The target is the putative pre-16S rRNA nuclease from Phycisphaerae.

Target sequence: MQAKRILAVDLGDKRTGLAIGDTETRMAAPFERLENLTPEALAAAIATIVAREQIDVLVCGVPLHADGSIGPRAKITEKFITLLEQASGKPVHRQDERLTSVDAEGRLAGHFTRKQKRQRVDALAAARILQDYLDAMA

Starting nanobody sequence: QVQLQESGGGLVQAGGSLRLSCVASGRSVSELLMVWFRQAPGKERKFVAAILDETLNYAESVKGRFTISRDNAKNTVHLQMNSLKPEDTAVYYCHSLDMKETKEYWGKGTQVTVSS

Co-folded model of the target and the binder:
């Protein structure tokens, strides 16, 4: 099986966090933060990062309600995924954000100090999404 | 503050070529993500092509026909459009993003019309 490079996207209202990982190491790391972009400009920027970093697959967190129902933010995220697929030409998988595991956060805990975590909140959120995705592939 | 000005649009027959230019001021285009978008009447604005450092990215619908390039000396980004089709008819917008400040700028657009 060929190793896959994966970029995770945590879409927020004003800020978007990015994380990178791969199926060989099965470890996610925070990567980048983008903010204050229109959806089409955000998708184009991420798609260009995807090309630069030679990403094979994207993962996007989907913020479902606690009961699993689809709210307005999940609908916004689905529309963005469409833009991202069109701009990047890469498959975009969904990761359910309700189910962020304690184990994923534990794996990340030893990488950063408490101060660094506060400074990188958006990229750390993307890293948790990606770590959950990588863990589920086992 | 970045200002962008597009030029080079016009009317062309299907199969023809056009070259769009986007002149930037305020910042060097070599420091920015530079993007072309297009918007057909009644449709959403769509990604066409982007350049960041040495990385080029194209929408699938234009691959092999369009080429984005940068002329740092003139602080200009170009979009060479070959084998034009009527579905390429749109207003083409130049866009820039300063990745450090995450601040985007838009040009006013230039009309491209491809007749059958």
């Amino acid at each position: 099986m060929q190793a896959k490079r994966i970029l995770a996207v945590d879409l927020g209202d004003k800020r978007t966090g990015l994380a990178i990982g791969d199926t060989e190491t099965r470890m996610a790391a925070p990567f980048e933060r983008l903010e204050n972009l229109t959806p089409e400009a955000l998708a184009a920027a991420i798609a260009t990062i995807v090309a630069r970093e030679q990403i094979d697959v994207l993962v996007c967190g989907v913020p479902l309600h606690a009961d699993g129902s689809i709210g307005p933010r999940a609908k916004i995220t689905e529309k963005f995924i469409t833009l991202l697929e069109q701009a990047s030409g890469k498959p975009v998988h969904r990761q359910d954000e309700r189910l962020t595991s304690v184990d994923a956060e534990g794996r990340l805990a030893g990488h950063f100090t408490r101060k660094q975590k506060r400074q990188r909140v958006d990229a750390l959120a993307a890293a948790r999404i990606l770590q959950d995705y990588l863990d589920a592939m086992a | 503050q970045v200002q962008l000005q597009e030029s080079g649009g016009g009317l062309v027959q299907a199969g023809g070529s056009l070259r769009l230019s986007c002149v930037a001021s305020g910042r060097s285009v070599s420091e920015l993500l530079m993007v072309w978008f297009r918007q057909a009447p009644g449709k959403e604005r769509k990604f066409v092509a982007a350049i960041l450092d040495e990385t080029l990215n194209y929408a699938e619908s234009v691959k092999g026909r369009f080429t984005i390039s940068r002329d740092n000396a003139k602080n200009t980004v170009h979009l060479q459009m070959n084998s034009l089709k009527p579905e390429d008819t749109a207003v083409y917008y130049c866009h820039s993003l300063d990745m450090k400040e995450t601040k985007e700028y838009w040009g006013k657009g230039t009309q491209v019309t491809v007749s059958s």

All structures and outcomes come from comparing computed models of the complex, and none is measured.

Round 1 makes the binder mutations Leu33Tyr in CDR1 and Thr55Ser in CDR2, which would seem to leave predicted affinity far below that of the starting design, the initial reference. Leu33 originally rests on target Ala45 and Thr48, and Thr55 on target Ala51 and Arg52. Tyrosine adds bulk and serine removes a methyl group, but the variant cannot be placed reliably, so the cause is unclear.

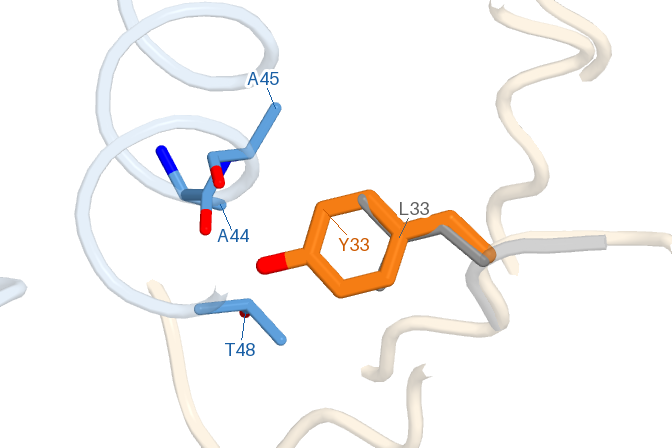
Leu33Tyr is laid onto the earlier pose beside target Ala44, Ala45 and Thr48, with the old side chain gray, the new one orange and target residues blue. Here and below, any dashes link polar atoms that lie close in one sampled model; some don't hold up in repeat predictions, and the text doesn't count them.

In round 2, the predicted binding outcome for Ala50Thr in CDR2 with Leu97Ile in CDR3 is a large loss. In the reference, Ala50 grazes target Thr48 and Leu97 lies against target Leu37. Both new side chains branch next to the backbone and may fit poorly, although no dependable pose emerges to show it.

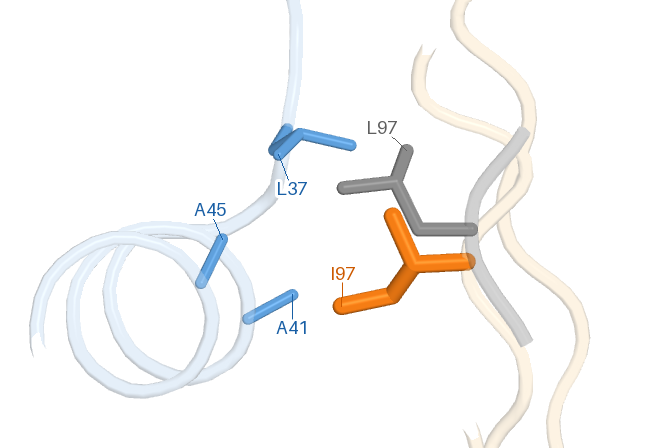
Leu97Ile is shown with target Leu37, Ala41 and Ala45.

The round 3 variant, built from the reference with Leu52Trp and Thr55Gln, is modelled as much the weaker binder. Both mutations enlarge CDR2 residues, Leu52 over target Thr48 and Thr55 over target Ala51 and Arg52. The new contacts are too uncertain to assign blame.

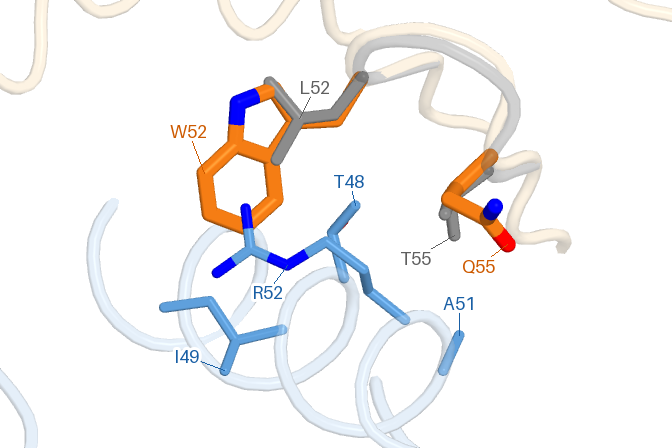
Thr55Gln and Leu52Trp are overlaid on the earlier pose near target Thr48, Ala51 and Arg52.

Predicted binding after Asp53Glu and Thr102Gln, in round 4, is much stronger. Asp53 in CDR2 has no steady partner, whereas glutamate, one methylene longer, forms a salt bridge with target Arg52. In CDR3, Gln102 gives up packing on target Leu34, keeps the hydrogen bond to the backbone of target Glu35 and adds one to that of Arg33 in the same strand. Longer reach plausibly helps at both sites, though their shares are unknown. This variant becomes the reference.

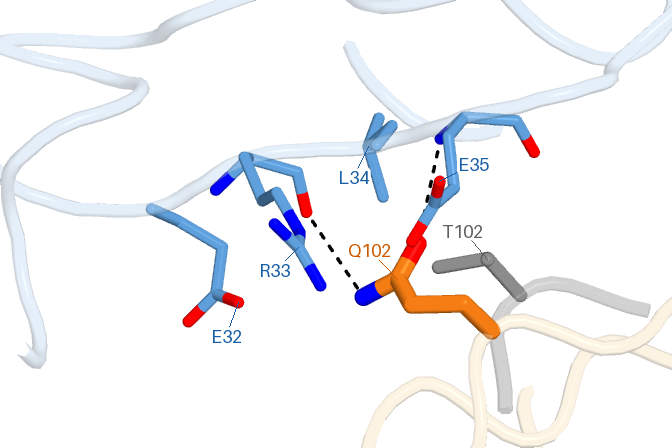
Thr102Gln is shown with target Glu32, Arg33, Leu34 and Glu35.

For Leu33Ile and Glu104Arg, in round 5, the model expects binding to fall sharply. Isoleucine reshapes the side chain facing target Ala45 and Thr48, while arginine reverses a CDR3 charge beside target Leu37. Without a trustworthy pose, the effects of shape and charge remain unresolved.

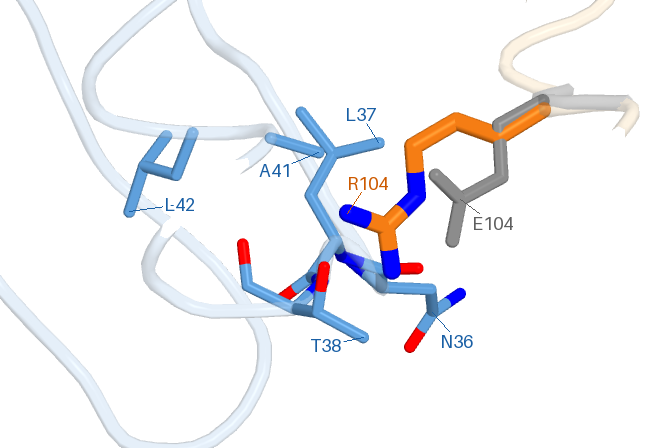
Glu104Arg is overlaid on the earlier pose near target Asn36, Leu37, Thr38 and Ala41.

In round 6, Thr55Met and Leu97Val appear to leave predicted affinity far lower. Met55 loses threonine's contacts with target Ala51 and Arg52, and the shorter Val97 meets target Ala41 and Ala44 instead of Leu37. The binder shifts, and its framework Phe37 comes off those same alanines. New contacts, such as binder Met99 on target Ala45, apparently do not compensate.

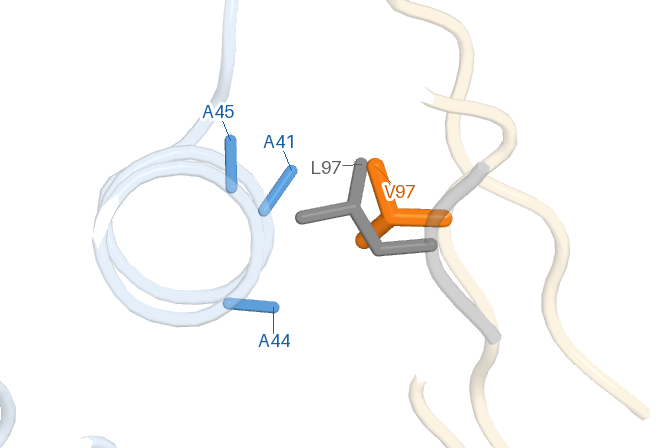
Leu97Val is shown with target Ala41, Ala44 and Ala45, the old binder laid onto the new pose.

The computed binding outcome for Ala50His and Thr55Asn in round 7 is a heavy loss against the reference. Histidine puts a ring where a methyl group meets target Thr48, and asparagine offers less nonpolar surface to target Ala51 and Arg52. Crowding or poorer packing is possible, but the model settles on no clear arrangement.

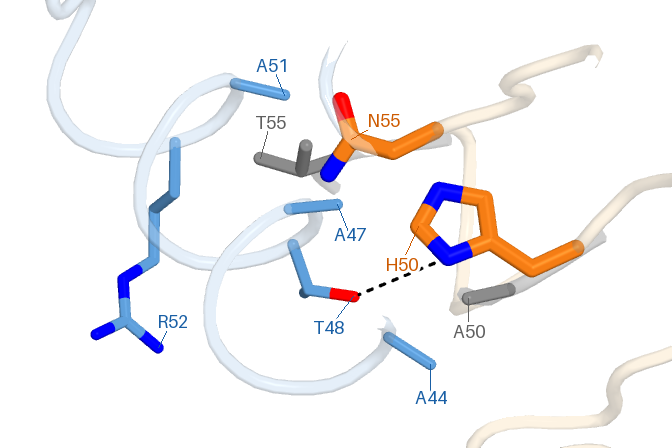
Ala50His and Thr55Asn are shown with target Ala47, Thr48, Ala51 and Arg52.

The round 8 variant, carrying Glu53Gln and Glu104Leu, is predicted to bind far more weakly. Glutamine lacks the charge needed for the salt bridge with target Arg52, and leucine removes another carboxylate, beside target Leu37. Either could matter, as the variant's placement is uncertain.

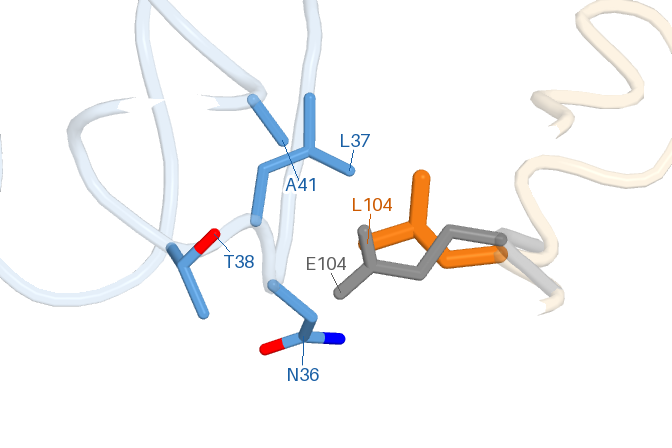
Glu104Leu is overlaid on the earlier pose near target Asn36, Leu37, Thr38 and Ala41.

Modelled binding after Leu52Tyr and Thr55Arg, in round 9, is much weaker. The binder adopts a different pose, in which these positions leave target Thr48, Ala51 and Arg52. Tyr52 instead lies on target Met27, and Arg55 meets target Thr25 and forms a salt bridge with target Glu24. Repulsion between binder Arg55 and target Arg52 may disfavor the original site.

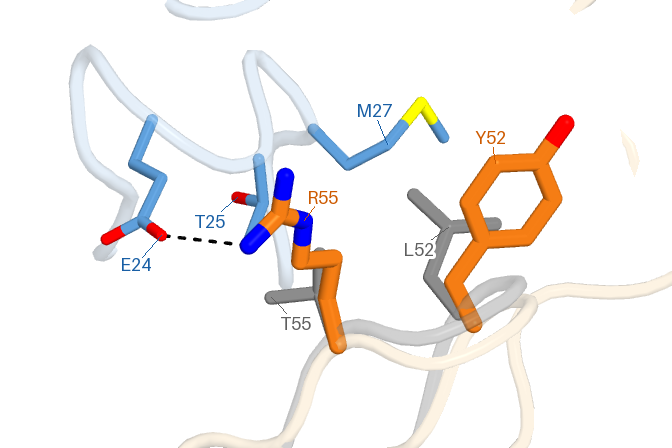
Thr55Arg and Leu52Tyr are shown with target Glu24, Thr25 and Met27, the old binder laid onto the new pose.

For Leu52Ala and Leu97Phe, in round 10, the model expects a steep drop in binding. Alanine removes most of the side chain covering target Thr48 and Arg52, while phenylalanine brings a rigid ring to the position facing target Leu37. A gap or a clash could result, but no reliable structure confirms either.

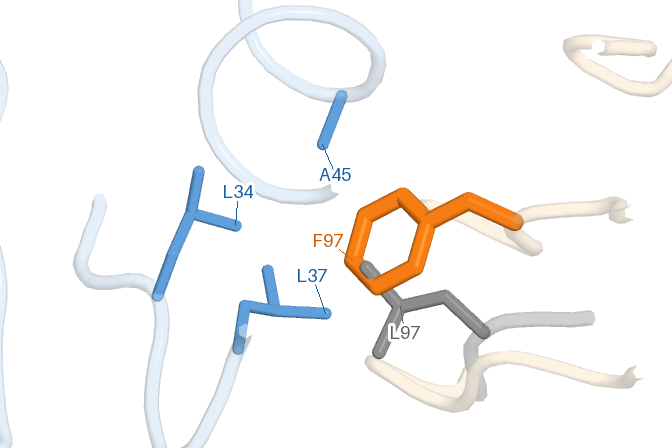
Leu97Phe is shown with target Leu34, Leu37 and Ala45.

In round 11, Leu52Trp and Asn57Thr, both in CDR2, would seem to leave predicted affinity about where it was. Tryptophan keeps leucine's contacts with target Thr48 and Arg52, so a large ring can fit here. Asn57 only brushes target Ala47, Thr48 and Ala87, whereas threonine settles on Ala47. Framework contacts gained at target Ala44 and Gln86 may be offset by packing lost at target Glu35, Ala41 and Ile49. The reference is unchanged.

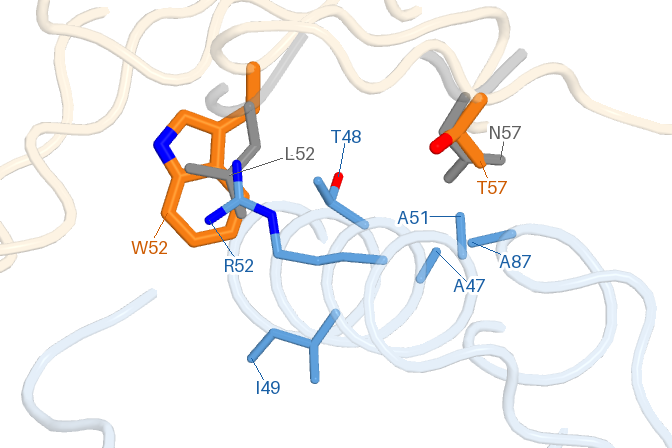
Leu52Trp and Asn57Thr are shown with target Ala47, Thr48, Arg52 and Ala87.

The predicted binding outcome for Asn57Arg and Glu104Gln in round 12 is a large loss. Arg57 extends over target Ala47, Thr48 and Ala51, hydrogen bonding to Thr48 and to the backbone of target Ala87. Gln104 stays on target Leu37 and gains a hydrogen bond to the backbone of target Asn36. These added contacts do not explain the result.

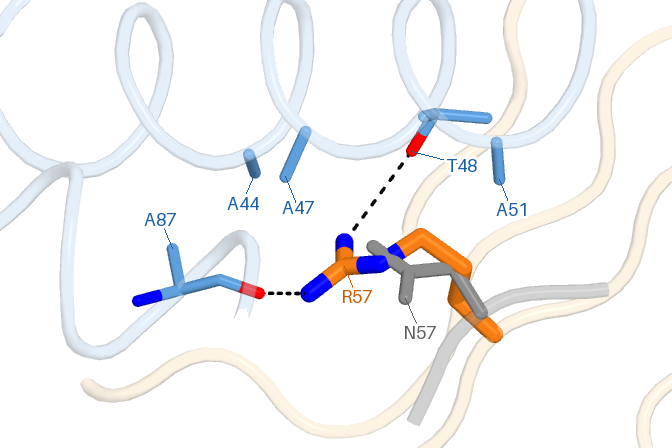
Asn57Arg is shown with target Ala47, Thr48, Ala51 and Ala87.

The round 13 variant, with Glu53Asp and Leu97Asn, is computed to be by far the weaker binder. Returning to aspartate breaks the salt bridge with target Arg52, and polar Asn97 only skims target Leu37 and Ala45. Binder Met99 also leaves target Ile49, and binder Gln102 loses its bond to target Arg33. Both shorter reach and reduced hydrophobic packing may contribute.

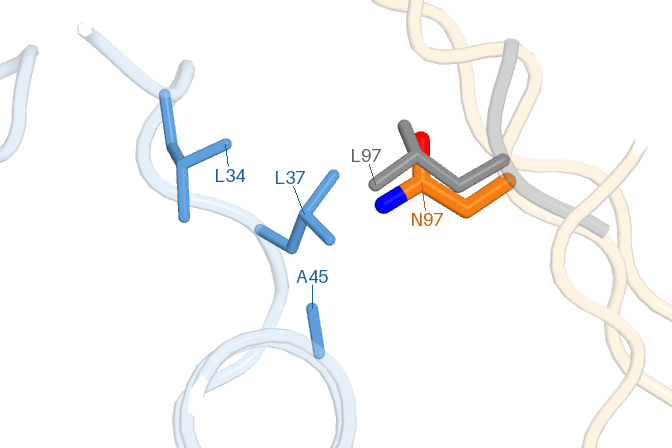
Leu97Asn is shown with target Leu34, Leu37 and Ala45.

Expected binding after Leu33His and Gln102Lys, in round 14, is about the same. Histidine retains leucine's packing, extends it to target Ala44 and hydrogen bonds to target Thr48. Lysine stays against target Glu35 but lacks glutamine's bonds to the strand backbone. The gain on the helix may balance the loss on the strand, and neither mutation is kept.

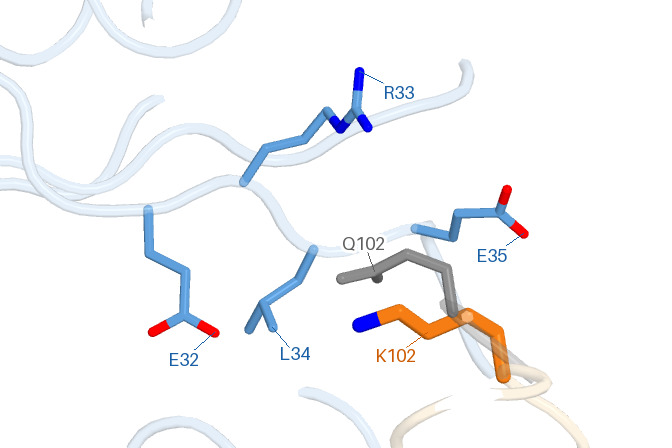
Gln102Lys is shown with target Glu32, Arg33, Leu34 and Glu35.

For Asn57Arg and His95Leu, in round 15, the model expects binding to rise. Arginine replaces asparagine's glancing contacts with hydrogen bonds to the backbone of target Ala87 and Ser88, at a helix end where free carbonyls typically welcome a positive donor. In CDR3, Leu95 sits on target Ala41 as histidine did, and may better match its methyl group. Binder Leu97 and Met99 gain packing on target Ala45, while binder Leu33, Phe37 and Phe47 lose some along that helix. Neither mutation is isolated, and both enter the reference.

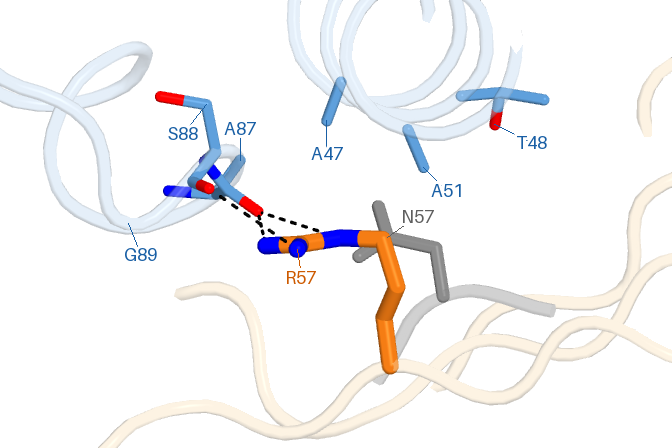
Asn57Arg is shown with target Thr48, Ala87, Ser88 and Gly89.

In round 16, Leu52Arg and Leu97Phe appear to leave predicted affinity far below the new reference. Leu52 has only marginal contact with target Thr48, and Leu97 now rests on target Ala45. Arginine may be repelled by nearby target Arg52, and phenylalanine may be too large, but the pose is too uncertain to tell.

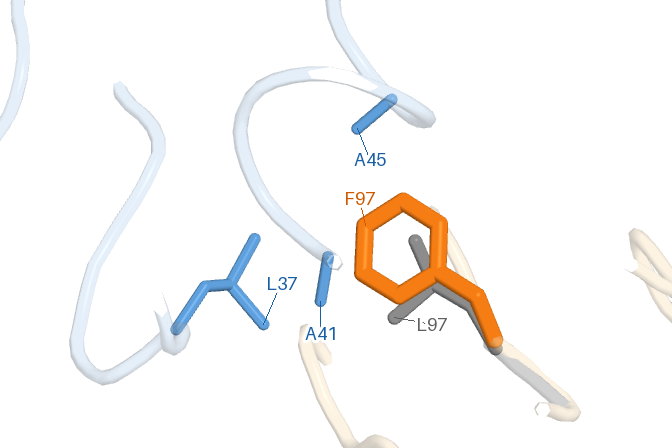
Leu97Phe is overlaid on the earlier pose near target Leu37, Ala41 and Ala45.

The modelled binding outcome for Leu95Trp and Glu104Asn in round 17 is a wash. Tryptophan keeps target Ala41 and also reaches Leu37. Asparagine trades glutamate's hydrogen bonds with target Thr38 for one to the backbone of target Asn36. The pose shifts, so that binder Glu44 loses a salt bridge with target Lys79 and approaches the like-charged target Glu40. Extra packing may cancel against poorer electrostatics, and the reference stands.

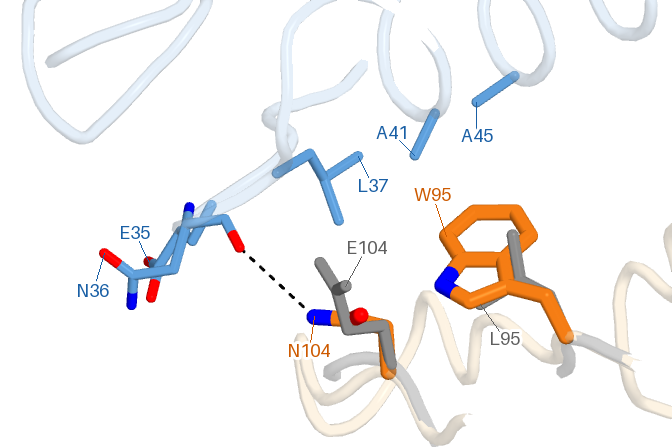
Glu104Asn and Leu95Trp are shown with target Asn36, Leu37 and Ala41, the old binder laid onto the new pose.

The round 18 variant, with Leu33His and Leu52Tyr, is predicted to be the weaker binder. His33 exchanges leucine's contact with target Ala44 for packing and a hydrogen bond at target Thr48, where Tyr52 also sits more closely than leucine did. Binder Met99 loses its own contact with Thr48, and binder Glu44 its salt bridge with target Lys79, which may outweigh the gains.

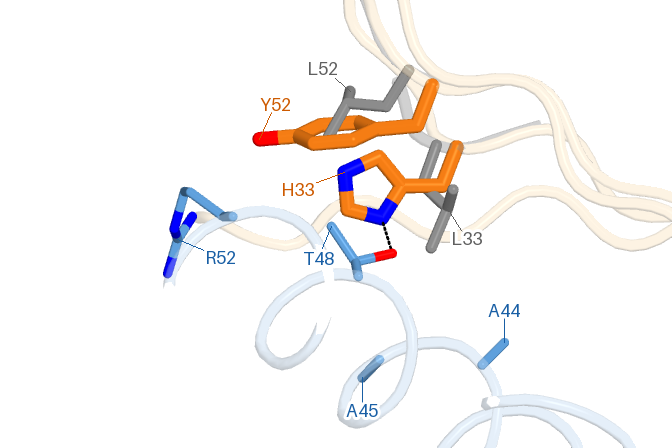
Leu33His and Leu52Tyr are shown with target Ala44, Ala45, Thr48 and Arg52.

The best design overall is the round 15 variant, carrying Asp53Glu, Asn57Arg, His95Leu and Thr102Gln. Its interface is confidently modelled, and it is predicted to bind far better than the starting nanobody.

Final sequence: QVQLQESGGGLVQAGGSLRLSCVASGRSVSELLMVWFRQAPGKERKFVAAILEETLRYAESVKGRFTISRDNAKNTVHLQMNSLKPEDTAVYYCLSLDMKEQKEYWGKGTQVTVSS

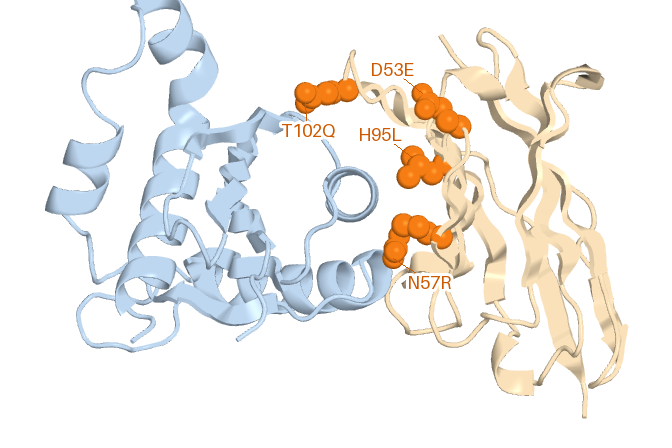
The final complex is shown with the target pale blue, the binder pale orange and side chains that differ from the start as orange spheres.

The predictions favor nonpolar cover for the target's alanine-rich helix, with binder Leu95 on target Ala41, Leu33 on target Ala44, Leu97 on target Ala45, and Met99 on target Ala45 and Thr48. The binder's framework extends the interface: Phe37, Arg45 and Trp106 lie against target Glu40, Phe47 meets target Gln86 and Ala87, and acidic Glu44 pairs with target Lys79.

Around this core, they favor long polar residues that bond to the target's backbone: binder Gln102 at target Arg33 and Glu35, Glu104 at target Thr38, and Arg57 at target Ala87 and Ser88. Context matters, since Arg57 accompanies a predicted gain alongside Leu95 but a large loss alongside Gln104. Binder Glu53 is part of the largest gain, although its salt bridge is absent from the final model.

The predictions argue against replacing binder Thr55 or Leu97, enlarging binder Ala50, or placing arginine at binder positions 52 or 55 near target Arg52. Every such variant is expected to bind much more weakly, though each also carries a second mutation that may share the blame.